The starting design is a 79-residue minibinder against a low molecular weight phosphatase family protein from Candidatus Saccharibacteria. All structures and binding effects described here are predictions, and none has been measured.

Target sequence: MKVLFVCYANIGRSQMAKALYNHFTGTNDADSAGVGVDENLPNANTIGQYDGIRNYSNRIRQAMLKYYDIDISNFRRTQLQPDVLSHYDLVVNIAEKQQTPIWLRGDNVIWWDVKDPGLHKEDQVIMDARKKIDAKVKQLIEISNSDGNFKSIDDQIDKEDKNV

Starting binder sequence: QSPSEEKEELEDRLEFLLRQKDQALFQLFRAQDRFAIARQRGDRGAAREAGRRIARLERIRQQLYAQIMQVLDELAAFQ

Backbone model:
């Protein structure tokens, strides 16, 4: 199954999800992208290169090494273009609601509500994101193997907000 | 001012600019949502207002991108 994991910066959430999906399945079926990636920035095209711009990527890279022995230094940061969504069997949006453009919707799009570790500086935010993504990726793989309904793990980004 | 202090100031300015660019993009997403809702409801005034905000935010993002590139060029001199 071809899966696209999406977050804001394509540093943490989507890179962890991609790495874990491919690791647990033994495949390269997952890709990742971000909605706010600056691909034209010099020396910012990979996770390892981005360490020199924002310290946040170093903490993500260290967590992936510590918990999974996965080195993501050479993983590319990719700006999501809207026409790419139809190339995947499933798109998983992991960006926060306020980080999500309205066009990132569709029958093949689900949402995982995960705090952005880049916006929240506490190490616990990284750990919480890692734990939720680990669990959600494992559930996704189980659903994929059983021809199940992916909507069962959708956190429902368009659920009506009842505040005034 | 030492080269180390100059580099740190550029790094702080880069972090500030990147945060401003992120905030502008968050506001752009909300303005685009308001534009879509206003169009679905036939509210031409709200749609026009949201459209003007979208255009303003896109200009702000372009200006921030140019400033970020200038700071990155200056930081490259310390390598």
């Amino acid at each position: 199954m071809k899966v696209l994991f999406v977050c804001y910066a394509n540093i943490g959430r989507s890179q962890m999800a991609k790495a874990l999906y491919n690791h647990f399945t033994g495949t390269n079926d997952a890709d990742s992208a971000g909605v706010g990636v600056d691909e034209n920035l010099p020396n910012a095209n990979t996770i390892g290169q981005y360490d020199g711009i924002r310290n946040y990527s170093n903490r993500i890279r260290q967590a992936m090494l510590k918990y999974y022995d996965i080195d993501i230094s050479n993983f590319r940061r990719t700006q999501l273009q809207p026409d790419v969504l139809s190339h995947y069997d499933l798109v998983v949006n992991i960006a926060e609601k306020q980080q999500t453009p309205i066009w990132l919707r569709g029958d093949n799009v689900i949402w995982w509500d995960v705090k952005d570790p880049g916006l929240h500086k506490e190490d616990q935010v990284i750990m919480d994101a890692r734990k939720k993504i680990d669990a959600k990726v494992k559930q996704l793989i189980e659903i994929s193997n059983s021809d199940g309904n992916f909507k069962s793990i959708d956190d429902q980004i368009d659920k009506e907000d009842k505040n005034v | 001012q030492s080269p180390s202090e100059e580099k740190e100031e550029l790094e702080d300015r880069l972090e500030f600019l990147l945060r401003q660019k992120d905030q502008a993009l968050f506001q752009l997403f909300r303005a685009q949502d308001r534009f879509a809702i206003a169009r679905q409801r036939g509210d031409r005034g709200a749609a026009r207002e949201a459209g003007r905000r979208i255009a303003r935010l896109e200009r702000i993002r372009q200006q921030l991108y140019a400033q970020i590139m200038q700071v990155l060029d200056e930081l490259a001199a310390f390598q």

The binder lays two helices against a surface made mostly of loops. Along helix 1, L14, E15 and L18 meet the target's I53 and R54, and K21 pairs with its D38. Binder D22, L25 and F26 gather around target Y8, while F29 and D33 reach the target's Q99 to I102 loop. From helix 2, Y65, M69 and L72 cover the target's N40 to P42 stretch. Each round is compared with the reference, the best design up to that point.

## Round 1: K21S

With K21S, the binder is predicted to hold the target less firmly. K21 lies against target D38 and forms a salt bridge with it, whereas the serine variant has no reliable pose. Serine is short and neutral, so the loss of reach and charge is a likely cause. K21 stays.

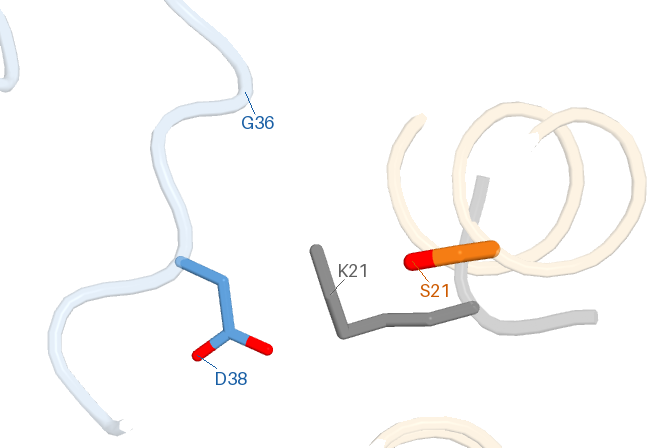
K21S near target G36 and D38, with the old side chain gray, the new one orange and target residues blue. Each close-up shows one of several predicted models, with close polar atoms joined by dashes; the text follows the consensus of the predictions, so the two can differ.

## Round 2: E9A

The model says E9A leaves the interface intact. Neither glutamate nor alanine at this early helix 1 position makes a lasting contact with the target, which fits the lack of effect. The reference is unchanged.

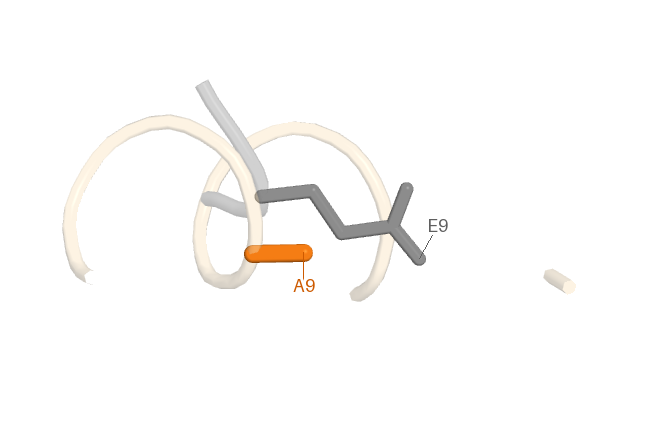
E9A, with no target residue close enough to be drawn.

## Round 3: E15Y+K21N

Modeling suggests that, upon E15Y+K21N, the binder loses affinity. The original residues form salt bridges, E15 with target R54 and K21 with target D38. Both replacements are neutral, and the variant cannot be placed with confidence. Either lost charge could be responsible, and neither replacement is kept.

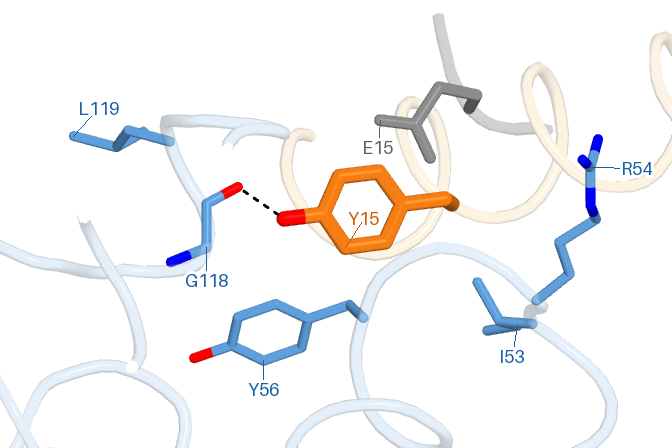
E15Y beside target I53, R54, Y56 and L119.

## Round 4: F29Y

With F29Y, the binder is expected to grip the target less firmly. The F29 ring nestles against target V35, Q99, T100 and P101. Tyrosine adds only a hydroxyl, yet the binding mode becomes uncertain, suggesting that the site lacks room or a partner for that polar group. F29 stays.

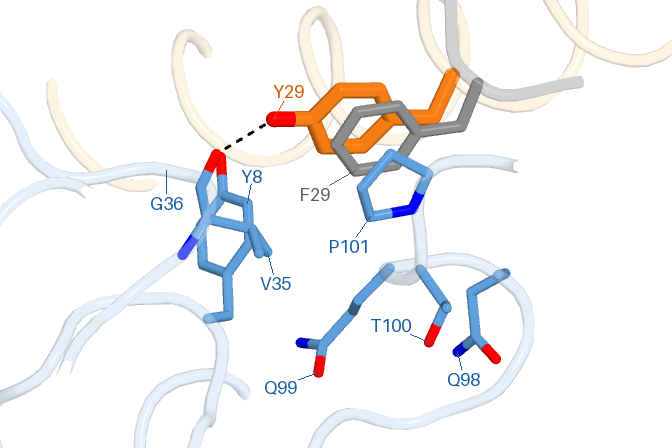
F29Y among target Y8, V35 and Q99 to P101.

## Round 5: F29L

The model says F29L weakens the interface. Leucine remains hydrophobic but is smaller and branched, and no dependable pose emerges. The hollow between target V35 and P101 seems to need the broad, flat face of phenylalanine as well as its nonpolar character. The replacement is dropped.

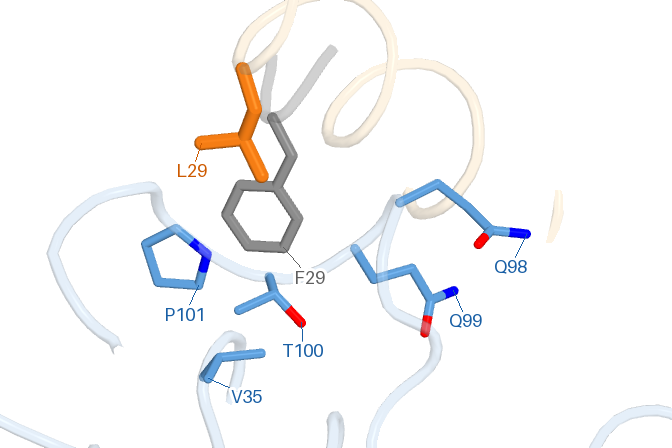
F29L facing target V35 and Q98 to P101.

## Round 6: L18Y+M69F

Modeling suggests that, upon L18Y+M69F, the binder retains about the same affinity. Position 18 moves from target R54 to I53, while F69 on helix 2 gives up methionine's contacts with target L41 and P42.

The binder also shifts. Its E11 and D12 gain salt bridges with R54, but K21 leaves D38 and F29 leaves V35. These gains and losses may cancel, and the reference stands.

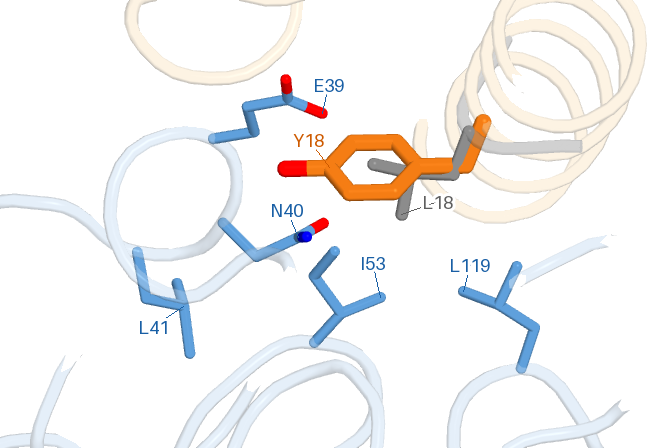
L18Y near target L41, I53 and L119, with the old binder laid onto the new pose.

## Round 7: L18E

With L18E, the binder's predicted hold on the target loosens. L18 rests against target R54, and although glutamate could in principle pair with arginine, the model finds no convincing placement. Since tyrosine is tolerated here alongside M69F, the position probably needs nonpolar surface more than a negative charge. L18 stays.

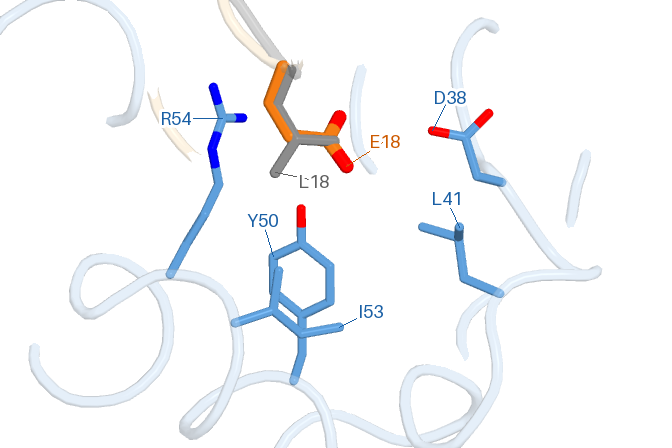
L18E near target D38, I53 and R54, with the variant laid onto the reference pose.

## Round 8: L14F

The model says L14F leaves the interface about as strong as before. L14 touches only target I53, while the larger ring also reaches Y50 and R54. Binder K21, however, stops packing against target D38. The wider contact brings no clear net benefit, so L14 remains.

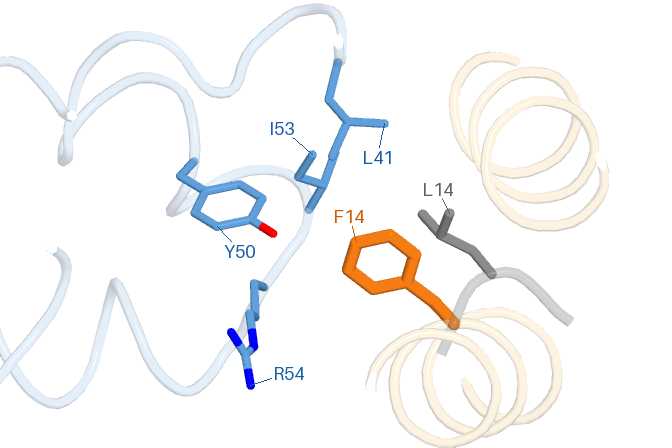
L14F against target Y50, I53 and R54.

## Round 9: K21M+F26Y

Modeling suggests that K21M+F26Y costs the binder affinity. Methionine is nearly as long as lysine but cannot form its salt bridge with target D38. Tyrosine adds a hydroxyl where F26 lies against target Y8 and Q99. The pose is unreliable and the two effects cannot be separated, so both replacements are set aside.

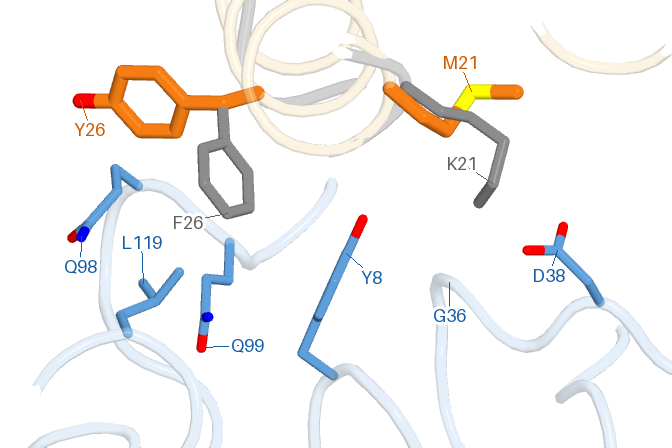
K21M+F26Y near target Y8, D38 and Q99, with the variant laid onto the reference pose.

## Round 10: K21Q+L72I

With K21Q+L72I, the binder is predicted to hold on less firmly. Glutamine removes the charge facing target D38, and isoleucine moves a branch closer to the helix 2 backbone where L72 meets target P42 and I53. No clear pose results, and this pair alone cannot show which replacement matters. Neither is kept.

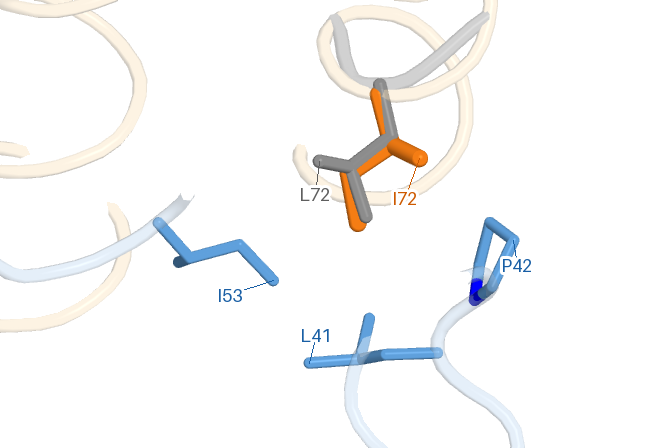
L72I beside target L41, P42 and I53, with the variant laid onto the reference pose.

## Round 11: K21Q

The model says K21Q alone weakens the interface. The binding mode is again unresolved, so L72I is not needed to explain the previous result. Glutamine is fairly long and can donate hydrogen bonds, which points to the positive charge as what K21 chiefly offers target D38. The lysine stays.

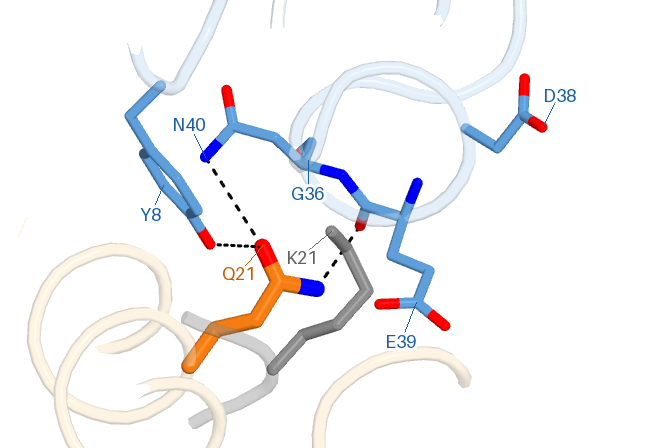
K21Q near target G36, D38, E39 and N40.

## Round 12: D22M

Modeling suggests that, upon D22M, the binder gains a great deal of affinity. D22 touches target Y8 and hydrogen-bonds to it. Methionine gives up that bond but lies against both Y8 and L119. A flexible, nonpolar side chain plausibly suits these neighbors better than a carboxylate, which is costly to bury.

The binder settles differently too. K21 switches its salt bridge from target D38 to E39, L25 gains contact with E39, and Y65 leaves target N40. The D22M design becomes the reference.

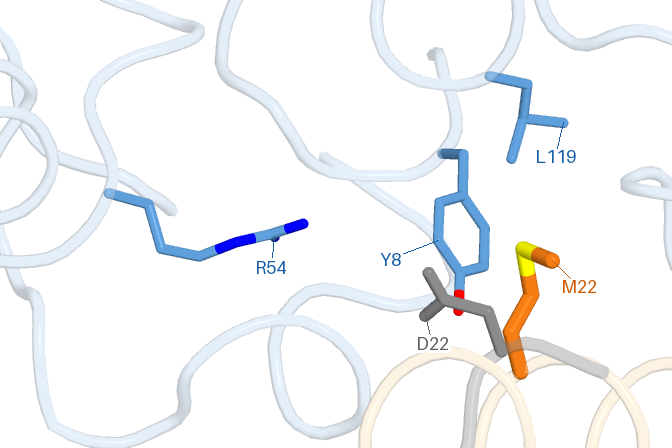
D22M with target Y8, R54 and L119.

## Round 13: F29H

With F29H, the binder is expected to hold the target far less firmly. Histidine keeps a flat ring against target V35 and the Q99 to P101 loop, but that ring is smaller and more polar, and no trustworthy pose is found. Taken with tyrosine and leucine, it suggests that both shape and hydrophobicity matter here. F29 is retained.

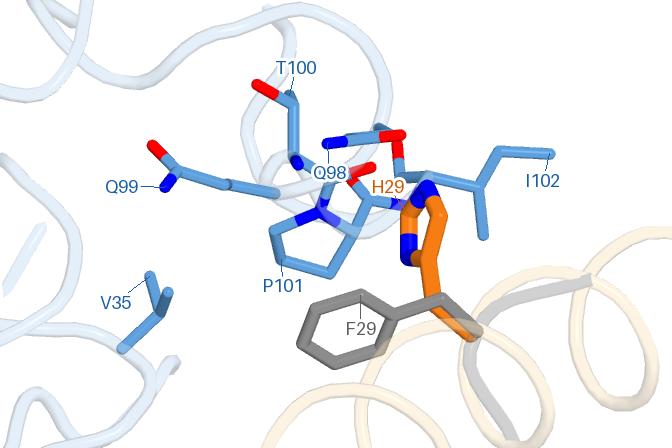
F29H near target V35 and Q98 to I102, with the variant laid onto the reference pose.

## Round 14: Y65V

The model says Y65V strengthens the interface. In the reference, Y65 on helix 2 leans on target P42, whereas valine meets N40. Binder K21 and L25 lose their contacts with target E39, so the contacts alone do not explain the gain. A compact nonpolar group may simply fit this loop more easily. V65 joins M22 in the new reference.

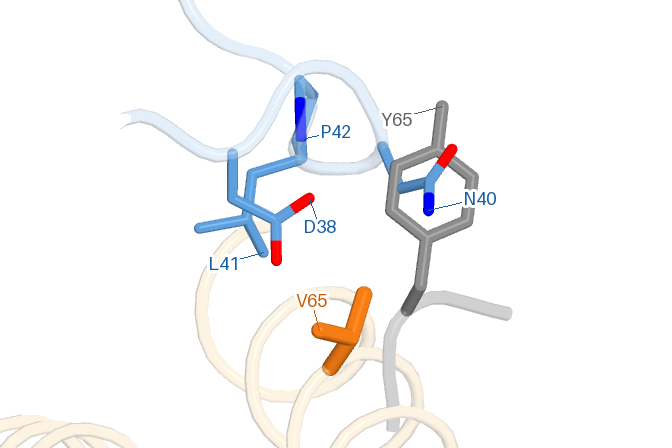
Y65V beside target D38, N40, L41 and P42.

## Round 15: V65K

Modeling suggests that, upon V65K, the binder loses affinity. Lysine gives up valine's contact with target N40 and finds no steady partner, consistent with a site that prefers something small and uncharged.

The pose shifts, letting K21 bond to the target's D38 backbone and pair with E39. Further along helix 1, however, E11, E15 and L18 stop packing on target R54, L119 and I53, respectively. V65 stays.

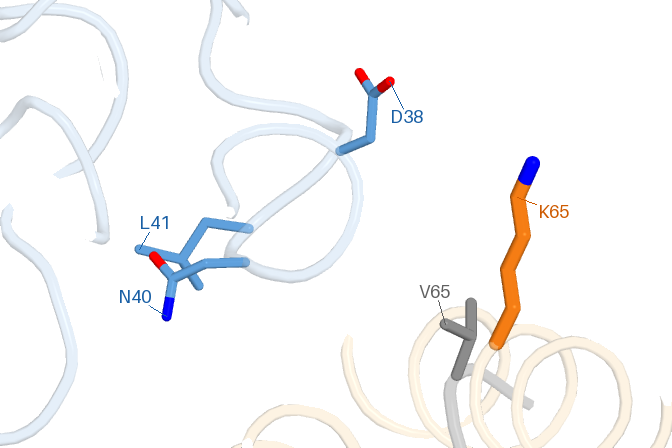
V65K near target D38, N40 and L41.

## Round 16: R61E

With R61E, the binder's predicted grip is far weaker. R61, on helix 2, only grazes target D38, yet the glutamate variant has no credible pose. So slight a contact does not account for the size of the loss. A likely cause is repulsion between the new negative charge and target D38 and E39. R61 is kept.

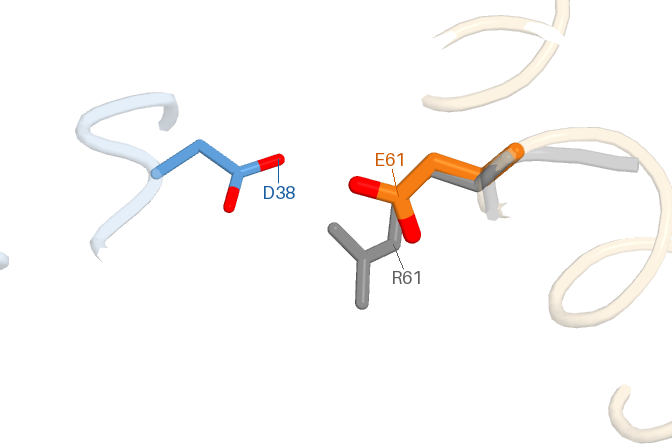
R61E near target D38, with the variant laid onto the reference pose.

## Round 17: K21R+F26E

The model says K21R+F26E strengthens the interface. In the reference, K21 forms a salt bridge with target D38. Arginine instead packs and pairs with E39 and hydrogen-bonds to the backbone of both D38 and E39, a role suited to its several hydrogen-bond donors. At position 26, glutamate trades phenylalanine's contact with target Y8 for Q98, stays against Q99 and adds a hydrogen bond to it.

Binder R61 also gains a salt bridge with E39, L25 moves from Y8 to E39, and F29 loses touch with target T100. Neither replacement is tested alone, so the credit belongs to the pair, and both are carried forward.

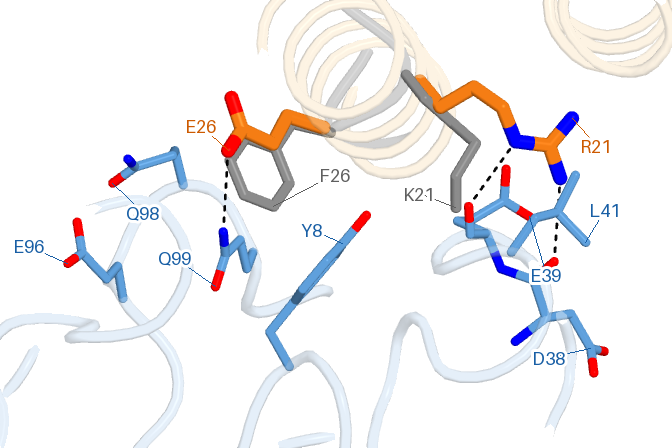
K21R+F26E with target Y8, D38, E39, Q98 and Q99.

## The resulting design

The best design overall carries K21R+D22M+F26E+Y65V. It is predicted to bind far better than the starting design, and its interface is modeled with confidence.

Final binder sequence: QSPSEEKEELEDRLEFLLRQRMQALEQLFRAQDRFAIARQRGDRGAAREAGRRIARLERIRQQLVAQIMQVLDELAAFQ

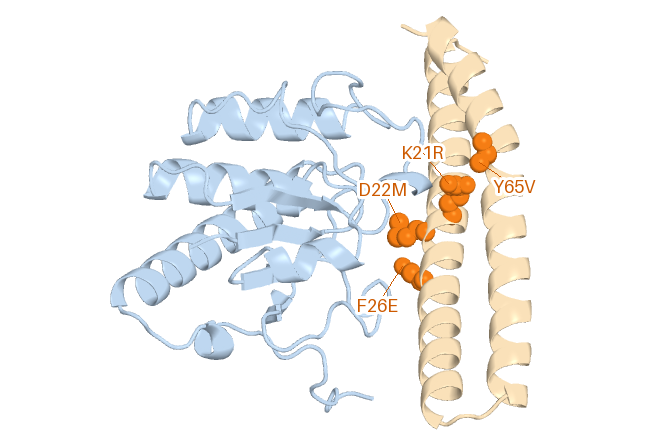
The final complex, with the target pale blue, the binder pale orange and the side chains that differ from the start as orange spheres.

## What the target wants

The predictions favor positive charge facing the target's D38 and E39, supplied by binder positions 21 and 61. Every variant with a neutral residue at 21 fares worse, and an acid at 61 is especially costly.

They also favor carefully sized nonpolar groups: methionine at 22 against target Y8, valine at 65 against the N40 and L41 loop, and phenylalanine at 29 against V35, Q99 and P101. Tyrosine, leucine and histidine at 29 are best avoided, as are lysine at 65 and glutamate at 18, where leucine covers target I53 and L119.

Polar contacts complete the modeled interface. Binder E8, D12 and E15 form salt bridges with target R54 or K121, and E26 bonds to Q99, though their separate contributions are untested. Positions 9 and 14 tolerate the replacements tried, but neither improves predicted binding.